Client: Which surface of the target, a DUF4397 domain-containing protein from the Bacteroidota/Chlorobiota group, does this nanobody cover?

Target: MANTINVKQCDNELIILAYQGSASFELCRILSGNYNSVNVNINIYPGQFQGTLLLDGINIGLNGNYNIALAPGIYSLIGLCVDWGGPQACAFSLNGVGVSMITTGASIGLFAYTAPVTLTV

Starting binder: QVKLQESGGGLVQPGGSLRLSCASSVPVSKIITMGWYRQAPGKQRELVAGITKSGFTYYADSVKGRFTISRDDAKNTVFLQMNSLTTEDTAVYYCNAYHVEDPELGEYWGQGTQVTVSS

Consultant: It covers a largely hydrophobic face of strands and neighbouring loops, including target Tyr19, Leu80, Trp84 and Leu110, along with the acidic Glu13 and Glu26. Numbering runs sequentially along each chain, not by an antibody scheme. All structures and effects here are computed predictions of the interface, not measurements.

Client: What would you expect from applying p.Tyr58Phe/p.Glu101Pro/p.Asp102Asn to the binder?

Consultant: Expect stronger binding, probably. In CDR2, Phe58 lies against target Ile108 and Gly109, as tyrosine does. In CDR3, Pro101 and Asn102 only graze target Tyr19, replacing acids that make little contact. Shedding charge or stiffening the loop may help, but the contacts don't settle it. This variant becomes the parent, the design that further changes build on.

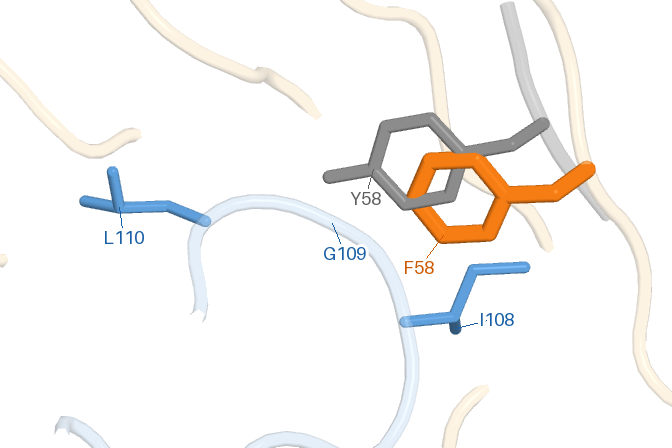
The change p.Tyr58Phe beside target Ile108, Gly109 and Leu110, with the old side chain gray, the new orange and target residues blue. Here and below, any dashes link polar atoms that lie close in one sampled model; the text follows the consensus of the predictions, so the two can differ.

Client: True or false: p.Lys30Arg and the parent bind about equally?

Consultant: True, as modelled. Lys30 in CDR1 has no lasting contact, and arginine keeps the charge while just brushing target Ser24. Binder Pro103 loses its contact with target Ser76 at no evident cost. The parent stays.

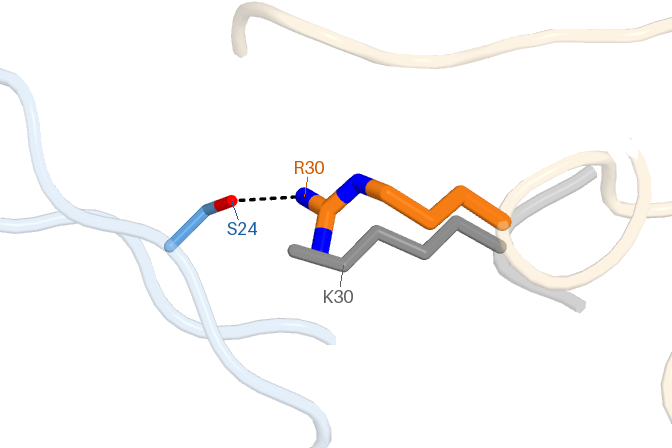
The change p.Lys30Arg beside target Ser24.

Client: What is the impact of p.Thr33Gly/p.Phe56Leu/p.Pro101Gly on binding strength?

Consultant: Predicted strength drops sharply, and the binder sits differently. Thr33 in CDR1 rests on target Val82, whereas Gly33 merely skims Arg29. Position 56 in CDR2 leaves target Trp84 for the target's Thr52 and Leu54, and Gly101 holds no contact. Two new glycines may loosen the loops, but no change is isolated. None is kept.

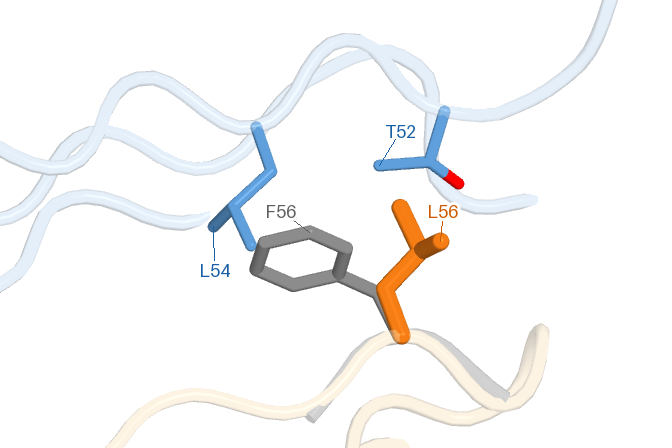
The change p.Phe56Leu beside target Thr52 and Leu54, with the parent laid onto the new pose.

Client: How would p.Ile32Val/p.Phe58His/p.Pro103Ile alter engagement with the target?

Consultant: It weakens predicted engagement. Val32 in CDR1 keeps target Leu80 and adds Leu110. However, His58 retains target Ile108 without Gly109, and Ile103 in CDR3 keeps target Tyr19 and Pro116 but loses Ser76 and Ile78. Thinner packing at those two positions is a plausible cause. The parent stands.

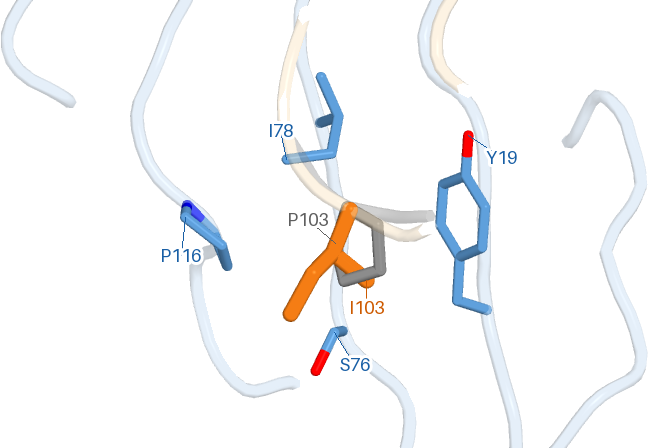
The change p.Pro103Ile among target Tyr19, Ser76, Ile78 and Pro116.

Client: Rank p.Phe56Pro/p.Tyr98His against the parent: which binds more strongly?

Consultant: The variant appears stronger in the predictions. Pro56 still meets target Trp84, and His98 in CDR3 still meets target Leu110, while binder Pro103 loses target Ser76. Smaller rings seem sufficient at both sites, though the contacts don't explain the gain. Both changes carry forward.

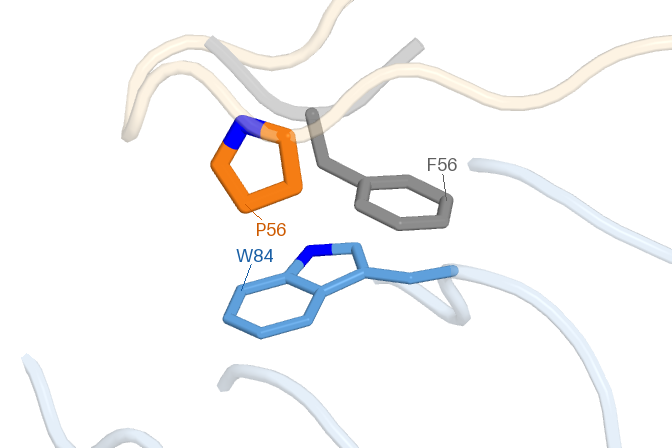
The change p.Phe56Pro beside target Trp84.

Client: Is complex formation favoured or disfavoured by p.Phe58Met/p.Val100Ala?

Consultant: Disfavoured, as computed. Met58 keeps target Ile108 and trades Gly109 for Trp84. Ala100 in CDR3 preserves the backbone hydrogen bond to target Tyr19 but loses Leu17 and Leu80, probably being too short to reach them. Elsewhere, framework Leu47 gains target Ile108, but binder Ile32 and Lys53 both lose target Ile15, and Lys53 no longer leans on target Arg29. The variant is dropped.

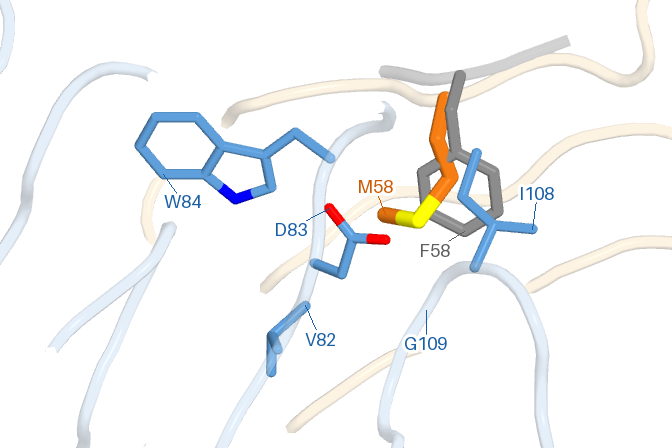
The change p.Phe58Met with target Val82, Asp83, Trp84, Ile108 and Gly109.

Client: What would you expect from p.Ile32Thr/p.Ser54Ala?

Consultant: Expect much weaker binding, likely. No reliable complex emerges, so only the parent's contacts can guide us. There, Ile32 sits against target Ile15 and Leu80, and Ser54 in CDR2 hydrogen-bonds to target Glu13 and Arg29. The variant puts a hydroxyl at the greasy site and removes one from the polar site. Either might matter, and neither is kept.

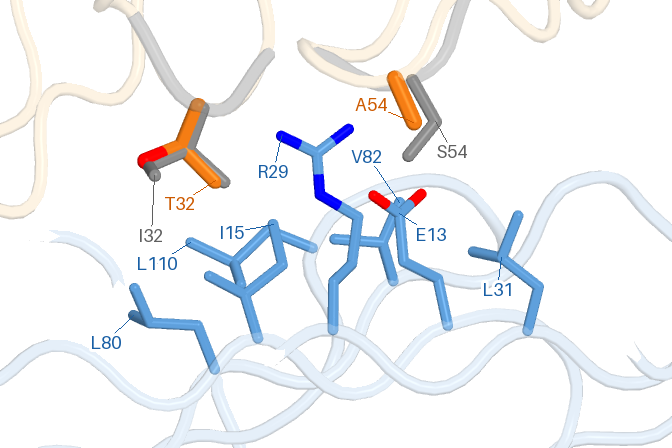
The changes p.Ile32Thr/p.Ser54Ala laid onto the parent's pose, near target Glu13, Ile15, Arg29 and Leu80.

Client: True or false: p.Pro56Phe/p.Phe58Tyr/p.Leu105His binds about as well as the parent?

Consultant: False; it is predicted to bind far worse, with no dependable placement. Phe56 and Tyr58 both occur in the starting binder, against target Trp84 and Ile108 respectively. Suspicion therefore falls on polar histidine replacing CDR3's Leu105, which covers target Leu110 and Tyr113, though the combination could be responsible. The parent remains.

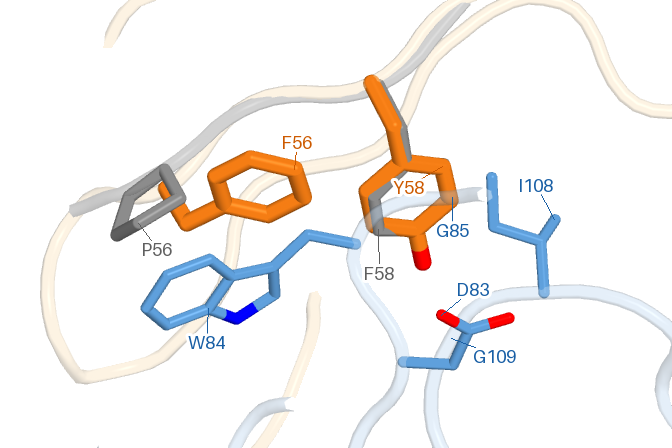
The changes p.Pro56Phe/p.Phe58Tyr laid onto the parent's pose, near target Trp84, Ile108 and Gly109.

Client: Identify the impact of p.Ile32His/p.Thr52Ile/p.Pro56Gly.

Consultant: Predicted binding falls steeply, and the binder's position is uncertain. Histidine brings a polar ring to where Ile32 meets target Ile15 and Leu80. In CDR2, isoleucine adds bulk where Thr52 fits against target Val82 and Trp84, and Gly56 removes a ring that touches that same tryptophan. Any of these could hurt, and all are discarded.

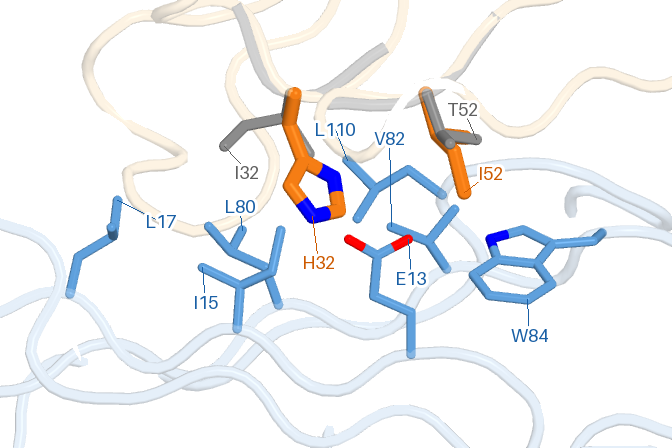
The changes p.Ile32His/p.Thr52Ile laid onto the parent's pose, near target Ile15, Leu80, Val82 and Trp84.

Client: How would p.Ile32Tyr/p.Thr52Val/p.Asn102Trp affect engagement?

Consultant: It greatly weakens modelled engagement, leaving no trustworthy arrangement. Tyrosine may crowd the hydrophobic site of Ile32, while valine keeps the shape of Thr52 without its hydroxyl. The parent's Asn102 makes a backbone hydrogen bond to target Tyr19, which a bulky tryptophan might disturb. The parent is retained.

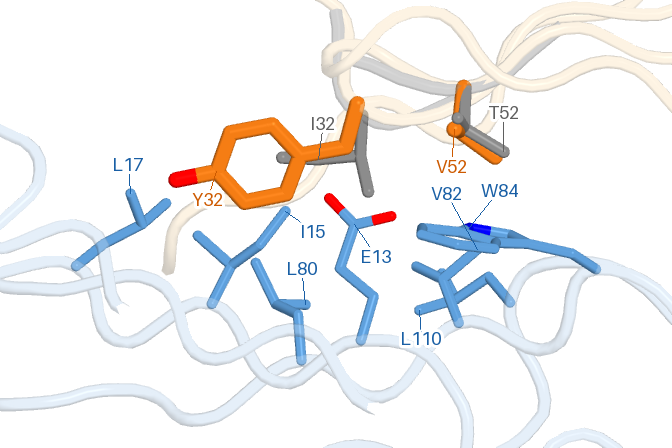
The changes p.Ile32Tyr/p.Thr52Val laid onto the parent's pose, near target Ile15, Leu80, Val82 and Trp84.

Client: Which binds more strongly, p.Ser54Asp/p.Phe58Leu or the parent?

Consultant: The parent, by a wide predicted margin, so it stays. The variant cannot be placed with confidence. Aspartate puts a negative charge where Ser54 bonds to target Glu13, which could repel it despite the nearby Arg29. Leu58 also gives up the flat ring that lies on target Ile108 and Gly109. The two effects can't be separated.

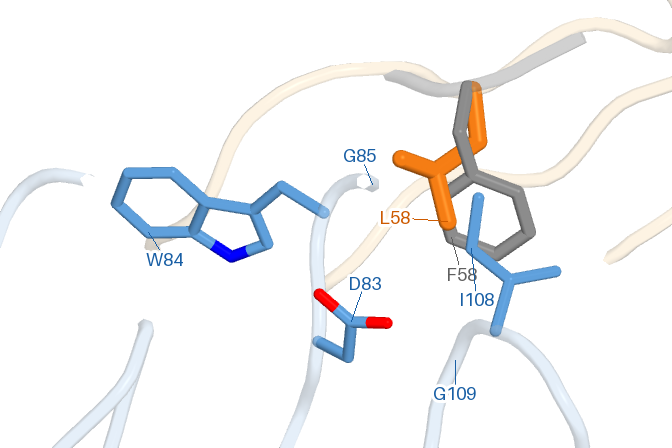
The change p.Phe58Leu laid onto the parent's pose, near target Trp84, Ile108 and Gly109.

Client: Does p.Ile32Val/p.Lys53Phe/p.Asn102Leu favour or disfavour complex formation?

Consultant: It strongly disfavours it in the predictions, with no convincing fit. Lys53 in CDR2 touches target Ile15 and Arg29 and forms a salt bridge with Glu26. Phenylalanine removes the like charge beside that arginine, but also the bridge, which may matter more. Val32 trims a hydrophobic side chain, and Leu102 might shift the backbone by target Tyr19. Nothing carries forward.

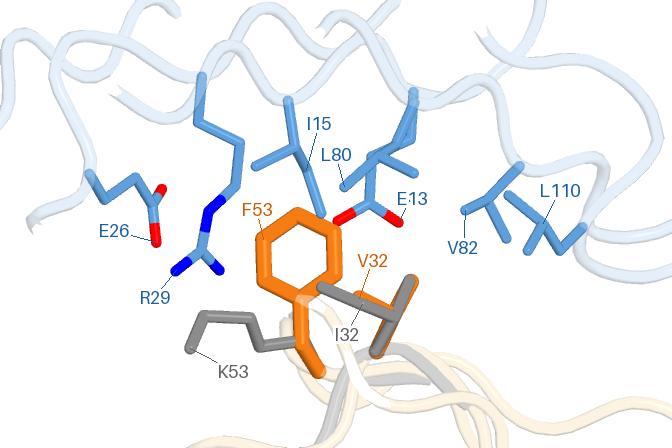
The changes p.Ile32Val/p.Lys53Phe laid onto the parent's pose, near target Ile15, Glu26, Arg29 and Leu80.

Client: What would you expect with p.Phe58Tyr/p.Pro103Phe/p.Leu105Gly?

Consultant: Expect far weaker binding, with the geometry unresolved. The parent's compact Pro103 nestles among target Tyr19, Ile78 and Pro116, where phenylalanine may not fit. Gly105 removes the side chain covering target Leu110 and Tyr113. These seem likelier causes than restoring the original Tyr58. The parent holds.

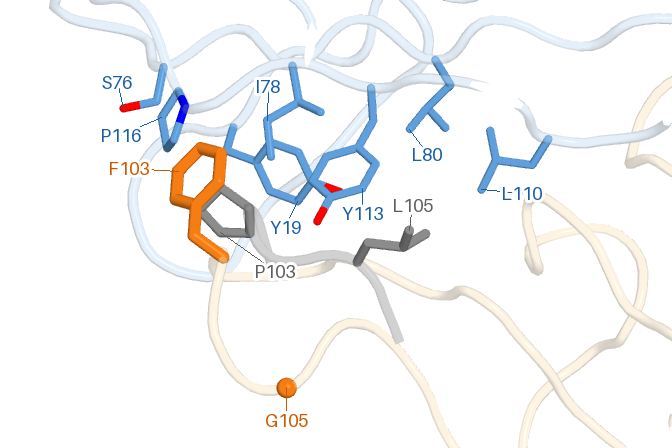
The changes p.Pro103Phe/p.Leu105Gly with target Tyr19, Ile78, Leu110, Tyr113 and Pro116.

Client: True or false: p.Thr52Ser and the parent bind about equally?

Consultant: False; the variant is predicted to bind better. Thr52 presses against target Val82 and Trp84, whereas Ser52 hydrogen-bonds to target Glu13 and Trp84. Binder Ser54 also gains contact with target Leu31. This lone change earns the credit, perhaps because losing the methyl lets the hydroxyl reach polar partners. The variant becomes the parent.

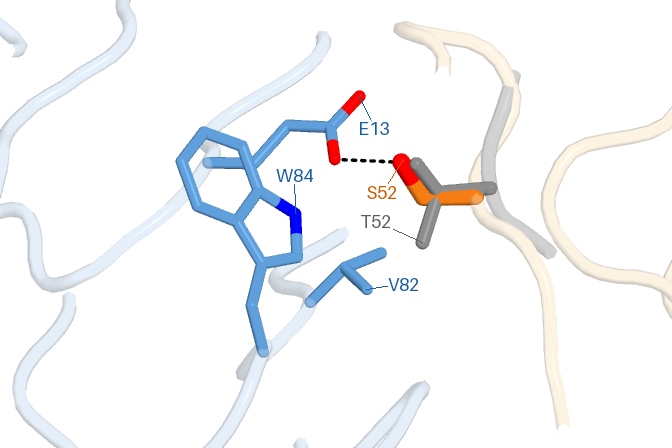
The change p.Thr52Ser beside target Glu13, Val82 and Trp84.

Client: What impact does p.Pro56Val/p.Pro103Asn/p.Leu105Arg have on binding strength?

Consultant: Computed strength decreases greatly, and no clear binding mode appears. Asn103 and Arg105 bring polarity and charge to positions facing target Ile78 and Leu110, probably a poor match. Val56 also replaces the ring against target Trp84, so the blame may be shared. The variant is set aside.

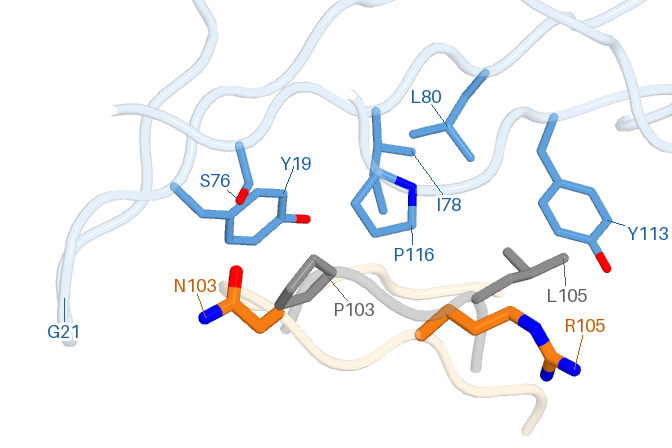
The changes p.Pro103Asn/p.Leu105Arg laid onto the parent's pose, near target Tyr19, Ile78, Tyr113 and Pro116.

Client: How would p.Ser54Gly/p.Pro56Phe/p.Thr57Pro alter engagement?

Consultant: It strengthens predicted engagement. Gly54 gives up serine's contacts with target Arg29 and Leu31 but bonds to Glu13 through its backbone. Phe56 reaches target Leu31 and Ile58 as well as Trp84, which Pro57, like threonine, only grazes. Binder Ile32 loses target Ile15, Ser52 its bond to target Trp84, and Lys53 its packing against target Arg29. Glycine and proline may reshape CDR2 so the phenyl ring covers more surface, though no change is isolated. All three are kept.

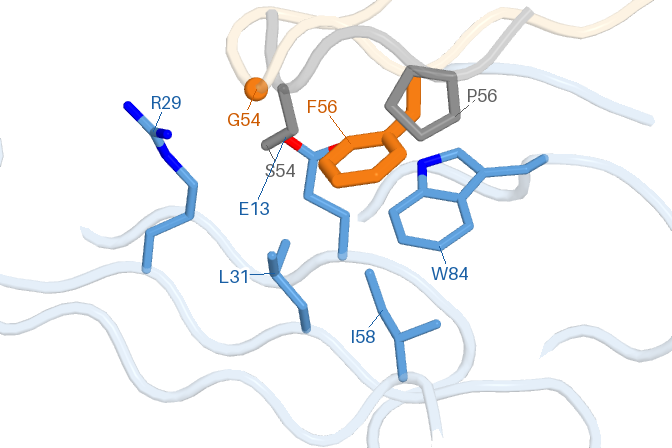
The changes p.Ser54Gly/p.Pro56Phe with target Glu13, Arg29, Leu31, Ile58 and Trp84.

Client: Which design comes out best overall?

Consultant: That last variant, which has a confidently modelled interface and is predicted to be far better than the start.

Its sequence is: QVKLQESGGGLVQPGGSLRLSCASSVPVSKIITMGWYRQAPGKQRELVAGISKGGFPFYADSVKGRFTISRDDAKNTVFLQMNSLTTEDTAVYYCNAHHVPNPELGEYWGQGTQVTVSS

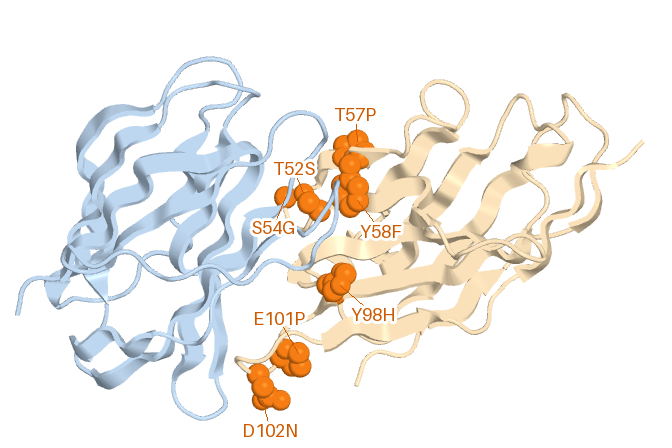
The whole final complex, target pale blue and binder pale orange, with side chains that differ from the start as orange spheres.

Client: So what does this target want from a binder?

Consultant: The predictions favour broad hydrophobic cover. Aliphatic Ile32, Val100 and Leu105 between them cover target Leu17, Leu80, Leu110 and Tyr113, with binder His98 also on Leu110 and binder Thr33 on target Val82. Compact Pro103 fits among target Tyr19, Ile78 and Pro116, while binder positions 100 and 102 make backbone hydrogen bonds to that tyrosine.

In CDR2, they favour small residues at 52 and 54 that can hydrogen-bond to target Glu13, and a positive Lys53 for target Glu26. Phe58 suits target Ile108 and Gly109. Position 56 meets target Trp84 with either proline or phenylalanine, the latter reaching further in the company of Gly54 and Pro57.

They argue against polar or bulky residues at 32, an acid at 54, losing the charge at 53, shortening 100, and replacing Pro103 or Leu105. Those warnings all come from combined changes, so each is an inference.